# Side-chain replacements in a nanobody against a PIN-family toxin

The target was a putative bacterial toxin-antitoxin system toxin component of the PIN family.

Target sequence: MKIFFDTNVVVSAIITRGFSFDVIKDSIYKHEVFYTAYLLKEVQKVLSTKFPVSDKTIKNAVSLLKKYFIEGKTSPTIDKICRDPDDNQILADAVANEIEILITADKDLLVFKKYKGITIILPKDYWKL

Starting nanobody, numbered sequentially along the chain: QVQLVESGGGLVQPGGSLRLSCVASGFTVSDYNMNWFRQAPGKEREFVAGVNAVDNKLYYADSVKGRFTVSRDDAKNTVYLQMNSLKPEDTGVYYCKRKDLFTGESLWGQGTQVTVSS

Here is the predicted structure of the unmutated complex.
Amino acid sequence: MKIFFDTNVVVSAIITRGFSFDVIKDSIYKHEVFYTAYLLKEVQKVLSTKFPVSDKTIKNAVSLLKKYFIEGKTSPTIDKICRDPDDNQILADAVANEIEILITADKDLLVFKKYKGITIILPKDYWKL
Amino acid sequence: QVQLVESGGGLVQPGGSLRLSCVASGFTVSDYNMNWFRQAPGKEREFVAGVNAVDNKLYYADSVKGRFTVSRDDAKNTVYLQMNSLKPEDTGVYYCKRKDLFTGESLWGQGTQVTVSS
């Protein structure tokens, strides 16, 4: 399946090496996992502003994502269905890359449950796929 | 201690202009997605304009595109909404909103009233 991870899941995997890391690790062997230029920029911004991680750690994390994830396209436009544009770019990128599963902890995205053929789930629900 | 305070609302005739300010305290505005929403009586809050923290792109609702300009002054920790060519349908309470890039949580200001009437 085509899988896309939201920023919060990717960041959690990088900083804790716990549950989110296990989900991502399993997914790259079993599925097609995508990244976009926007996702990488958002991950880097969160890591540098919210967590005490070194630039070297951030650079290594980005390199690993690029190595194991498939490069997708960043949508040039925000998705019209989202009335709250704060969630729009990640969702727009998912639509543009024909993603089947969007994995996120963001409650504002989870409320949609299903959107344009995209199933939106929590990381814990990955194991039910 | 963390808050958003909107100001600059008022009564204006159709075709007039207003500039709204959103002053942030307790956090750096450039680290967050900052948006303007509005709520007309009896309607849900709707997105108006915003600035994305990651790429600094500006976003506008179709209804205000070409008339409104959002901007961010990082030195003053303030977000602005310049509203030109105002119409009666622009009437409502205008809210500033902060969205956390990691948690997805939203912080709202108390709002400022904009009334466009002849």

All structures and effects on binding were computed, and are plausible estimates rather than measurements.

## Trial 1: N56→G, F102→Y and G104→R

Binder N56 (CDR2) had no stable contact. In CDR3, F102 lay against target N8, V11, V46, K50 and F51, and G104 grazed target D106 and D108. The triple variant was predicted to bind better and became the parent for subsequent replacements.

R104 formed salt bridges with target D6, E42 and D106, while Y102 kept every contact except K50 and G56 remained unengaged. Placing a cation among these carboxylates probably helped, although no replacement was isolated here.

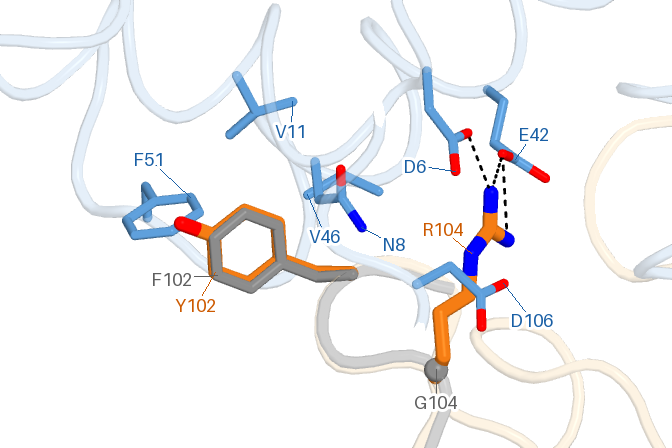
F102→Y and G104→R (old side chains gray, new orange) near target D6, V11, E42, F51 and D106 (blue). The close-ups each come from a single predicted structure, whose polar contacts are dashed; a bond that most other predictions lack is treated as absent in the text.

## Trial 2: D31→P and N52→D

Binder D31 (CDR1) paired with target K45 and touched T49; binder N52 (CDR2) hydrogen-bonded to target Y38 and D86. Were both replacements adopted, the prediction indicated, the target would be held far more weakly.

P31 kept only the T49 contact, and D52 lost both hydrogen bonds while sitting near D86. Repulsion between carboxylates and the missing polar bonds may each have contributed.

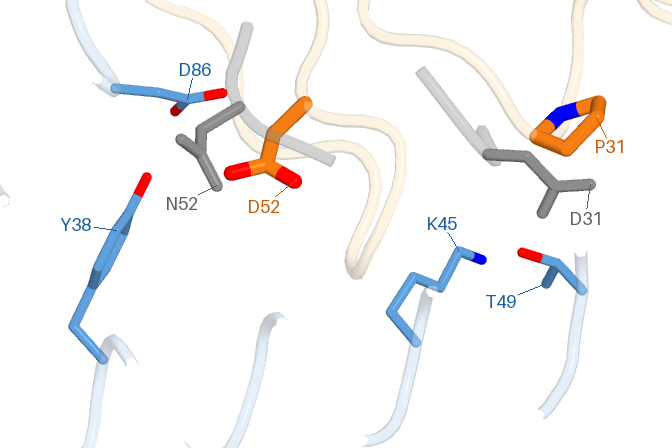
D31→P and N52→D with target Y38, K45, T49 and D86.

## Trial 3: Y102→T

Binder Y102 rested on target N8, V11, V46 and F51. Compared with the parent, the binder carrying Y102→T showed a large loss of predicted affinity.

No reliable bound arrangement emerged. Threonine was presumably too small and polar for this largely hydrophobic patch.

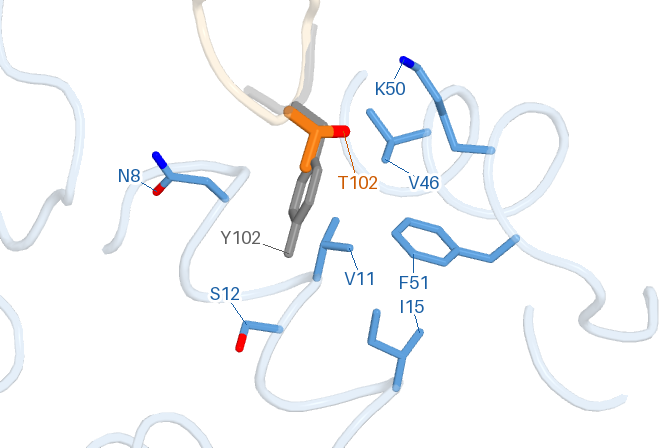
Y102→T beside target N8, V11, V46 and F51.

## Trial 4: K99→R, Y102→F and R104→S

In CDR3, K99 paired with target D84, D87 and D108, Y102 covered the hydrophobic patch, and R104 bridged target D6, E42 and D106. When binding was modelled, this variant bound far less strongly than the parent.

F102 preserved the packing, but R99 paired only with target D106 and D108, and S104 merely touched D106. Poorer compensation of the target's negative charge was the likely cause.

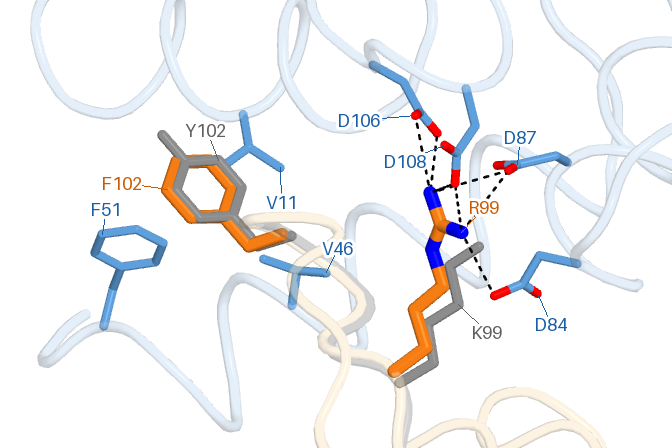
K99→R and Y102→F with target V11, F51, D84, D87, D106 and D108.

## Trial 5: Y102→R

Arginine replaced the binder tyrosine lying against target N8, V11, V46 and F51. The variant was predicted to bind far worse and was dropped.

R102 reached only V46 and F51. Its charged group was probably costly to bury among nonpolar side chains.

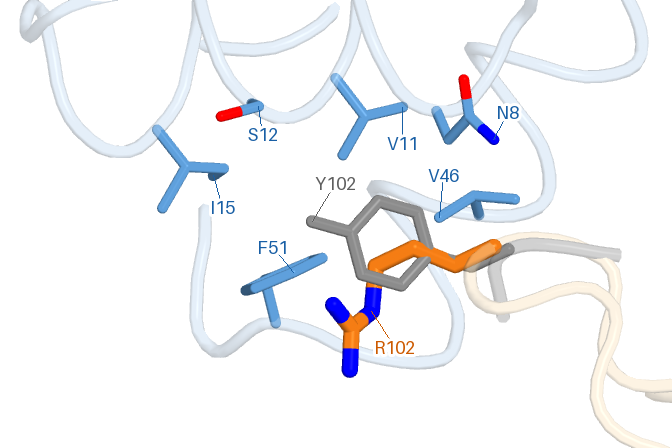
Y102→R near target N8, V11, V46 and F51.

## Trial 6: Y102→F

This replacement removed the hydroxyl from the binder ring contacting target N8, V11, V46 and F51. Had it been adopted, the target was expected to be held about equally tightly; the parent stayed.

All four contacts survived, suggesting that the hydroxyl was dispensable. A salt bridge from binder framework E44 to target R83 disappeared without apparent cost. The loss in trial 4 therefore probably arose at binder position 99, 104 or both.

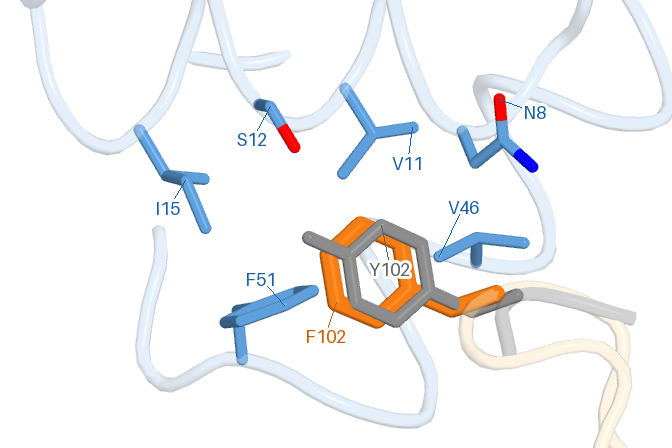
Y102→F against target N8, V11, V46 and F51.

## Trial 7: D55→T and S106→K

Binder D55 (CDR2) scarcely reached target Y38, and binder S106 (CDR3) had no persistent partner. Relative to the parent, the binder carrying both replacements gained predicted affinity and became the new parent.

T55 settled against Y38, and K106 formed a salt bridge with target D108. Added packing and charge pairing plausibly outweighed the loss of two salt bridges, from binder D31 and E44 to target K45 and R83, respectively. The individual contributions were not separated.

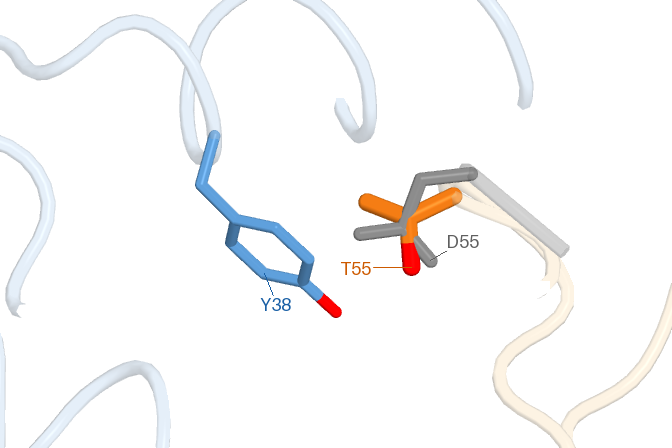
D55→T beside target Y38.

## Trial 8: Y102→L

Leucine replaced the binder's aromatic ring at target N8, V11, V46 and F51. In the computed assessment, the variant bound about as strongly as the parent, which was retained.

L102 kept these contacts and added target K50. The patch apparently needed hydrophobic bulk more than aromaticity.

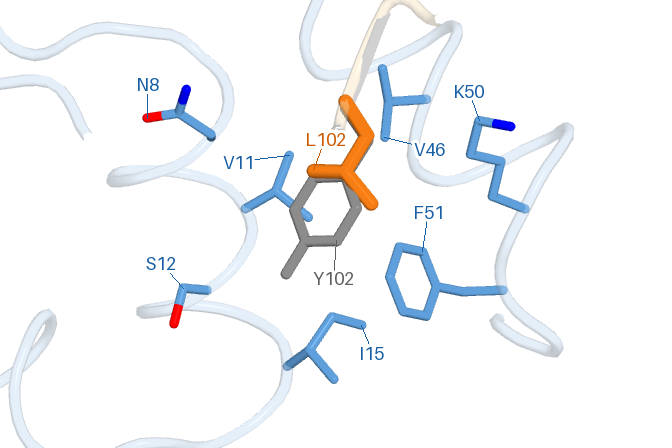
Y102→L with target N8, V11, V46, K50 and F51.

## Trial 9: L101→F

Binder L101 (CDR3) leaned on K45 and V46 in a target helix. The L101→F variant was discarded, with much poorer predicted binding.

F101 touched target E42 and V46 but left K45, and binder D31 lost contact with target T49. The larger, rigid ring may have fitted poorly against the helix.

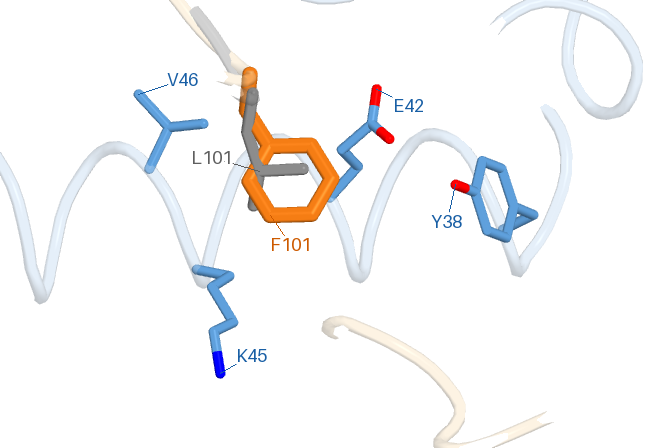
L101→F near target Y38, E42, K45 and V46.

## Trial 10: Y102→H

Histidine was tried where binder Y102 met target N8, V11, V46 and F51. Its adoption would have left the target more weakly held, according to the prediction.

The contacts were unchanged and did not explain the loss. The smaller, more polar imidazole perhaps gained less from burial than tyrosine, phenylalanine or leucine.

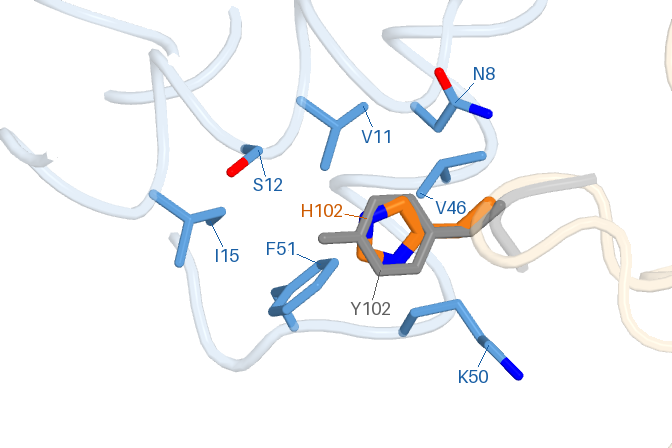
Y102→H beside target N8, V11, V46 and F51.

## Trial 11: Y32→D

Binder Y32 (CDR1) lay against target K50 and hydrogen-bonded to it. In comparison with the parent, the binder carrying Y32→D showed higher computed affinity and was carried forward.

D32 formed a salt bridge with K50, which binder D100 also engaged. A carboxylate probably complemented this lysine better than a neutral phenol did.

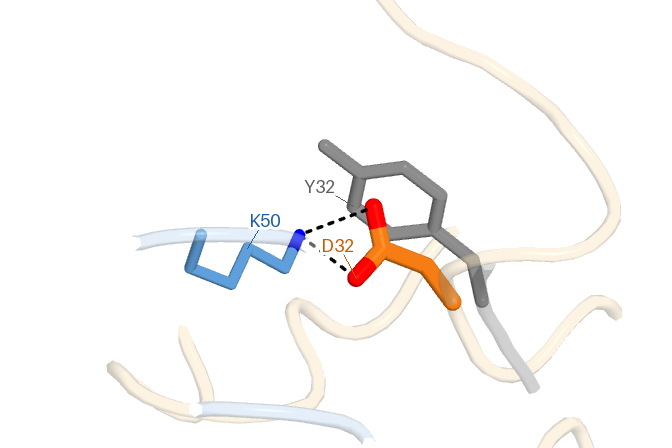
Y32→D facing target K50.

## Trial 12: Y102→F

Phenylalanine was tried in the new parent, whose Y102 still touched target N8, V11, V46 and F51. Modelled binding was about as strong as the parent's, and tyrosine remained.

The same contacts persisted, again suggesting that the hydroxyl contributed little.

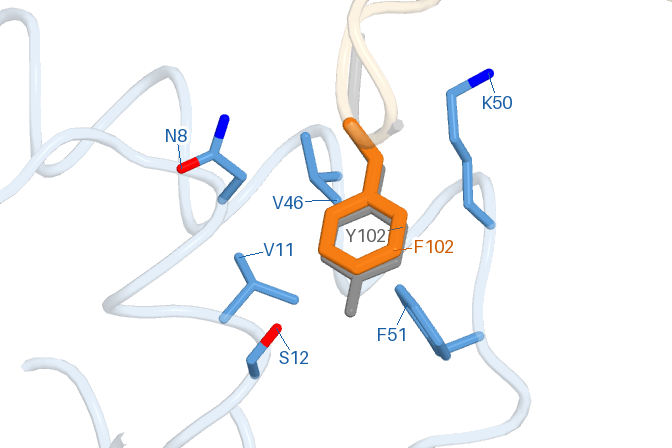
Y102→F with target N8, V11, V46 and F51.

## Trial 13: N35→L, A53→Y and D100→E

Binder N35 (CDR1) hydrogen-bonded to target D86, binder A53 (CDR2) made a backbone hydrogen bond to target K45, and binder D100 (CDR3) paired with target K50. The variant was predicted to bind far worse and was set aside.

E100 kept its salt bridge, but L35 disengaged and Y53 only brushed K45. Binder K97 and K99 also lost bridges to target D84 and D108, respectively. Disruption of this polar network was the likely cause, though no single replacement could be blamed.

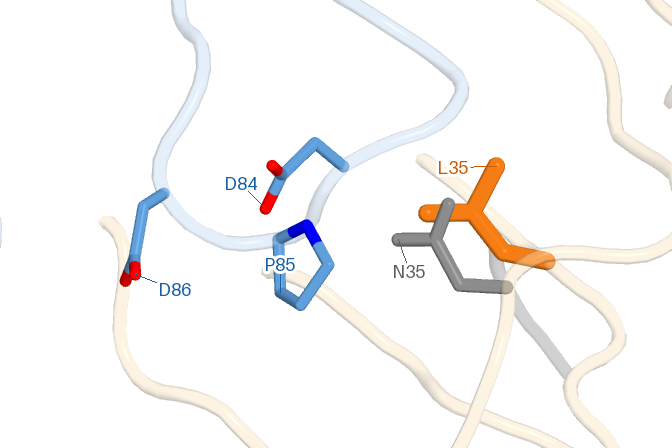
N35→L near target D84, P85 and D86.

## Trial 14: V54→R

Binder V54 (CDR2) nestled against target Y38, K41 and E42. Were V54→R adopted, the predicted hold on the target would be much weaker.

R54 kept these neighbours but brought positive charge close to K41, and binder A53 lost its backbone hydrogen bond to target K45. Repulsion and added bulk were both plausible causes.

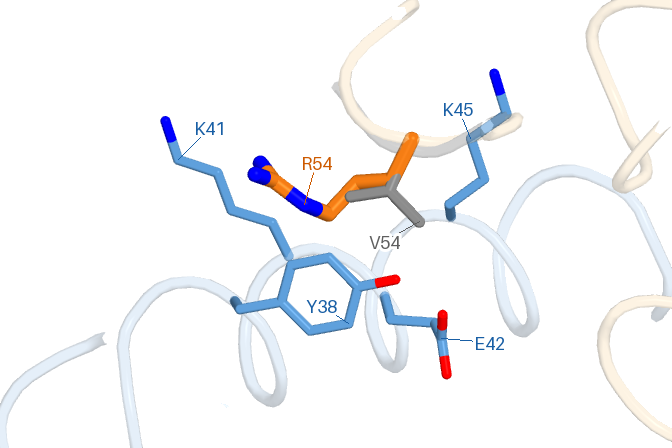
V54→R with target Y38, K41, E42 and K45.

## Trial 15: D32→Y, Y102→F and K106→S

Binder D32 and K106 paired with target K50 and D108, respectively, while binder Y102 covered the hydrophobic patch. Against the parent, the binder carrying these three reversions lost predicted affinity.

Y32 returned to hydrogen bonding and packing with K50, S106 had no stable partner, and F102 stayed on the patch. Because Y102→F alone had changed little, the lost salt bridges probably explained the decline.

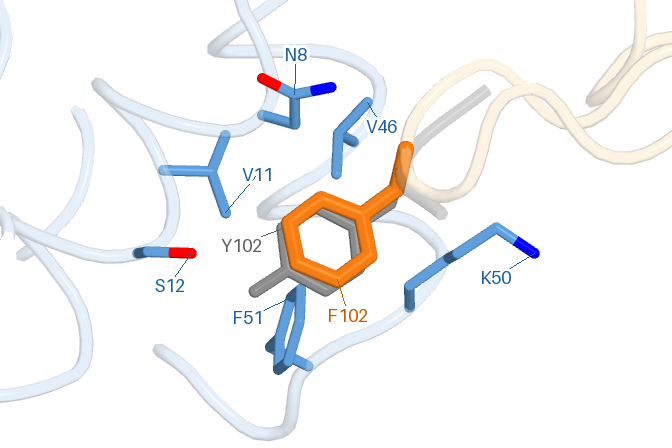
Y102→F beside target N8, V11, V46, K50 and F51.

## Trial 16: D32→Y, K99→N and Y102→L

Binder D32 paired with target K50, binder K99 bridged target D87, D106 and D108, and binder Y102 occupied the hydrophobic patch. As modelled, the variant bound far less strongly than the parent.

Y32 hydrogen-bonded to K50, and L102 maintained the packing. N99 touched target D86 and hydrogen-bonded to D87, but all three of the lysine's salt bridges were gone. Since leucine had been tolerated earlier, removing the two charges was the likelier cause.

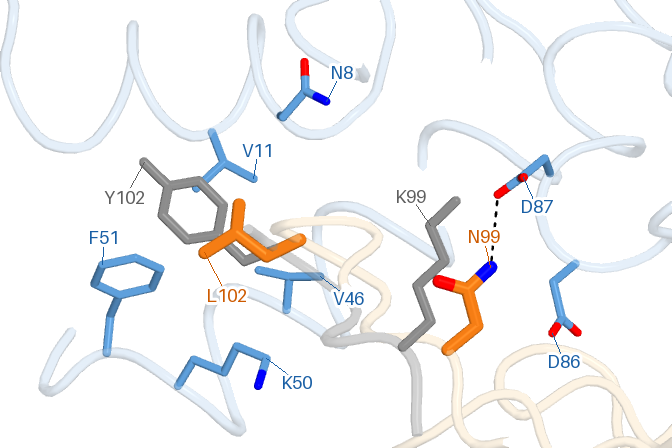
K99→N and Y102→L with target V11, V46, F51, D86 and D87.

## The best design

The best design came from trial 11. It carried Y32→D, D55→T, N56→G, F102→Y, G104→R and S106→K, had a confidently modelled interface, and was predicted to bind far better than the starting nanobody.

Final sequence: QVQLVESGGGLVQPGGSLRLSCVASGFTVSDDNMNWFRQAPGKEREFVAGVNAVTGKLYYADSVKGRFTVSRDDAKNTVYLQMNSLKPEDTGVYYCKRKDLYTREKLWGQGTQVTVSS

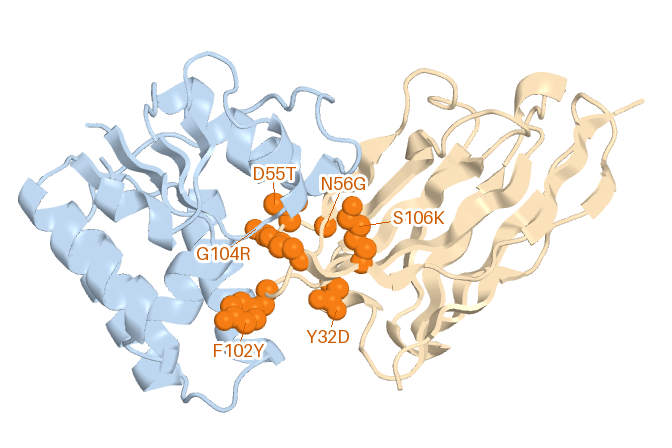
The final complex, with the target pale blue, the binder pale orange and side chains differing from the start as orange spheres.

## What the target wanted from a binder

The predictions favored matching charge locally. Cations at binder positions 97, 99, 104 and 106 met target D6, E42, D84, D87, D106 and D108, whereas carboxylates at binder positions 32 and 100 met target K50.

They also favored a sizeable, mostly nonpolar side chain at binder position 102, where tyrosine, phenylalanine and leucine were comparable. Along the target helix spanning Y38 to V46, binder V54 and L101 fared better than the larger residues tried, and binder T55 added packing. Binder N35 and N52 supplied hydrogen bonds, although they, like position 55, were changed only in combinations.

The predictions argued against small, strongly polar or charged residues at binder position 102, phenylalanine at 101, removal of the CDR3 cations, and placing like charges beside target K41 or D86.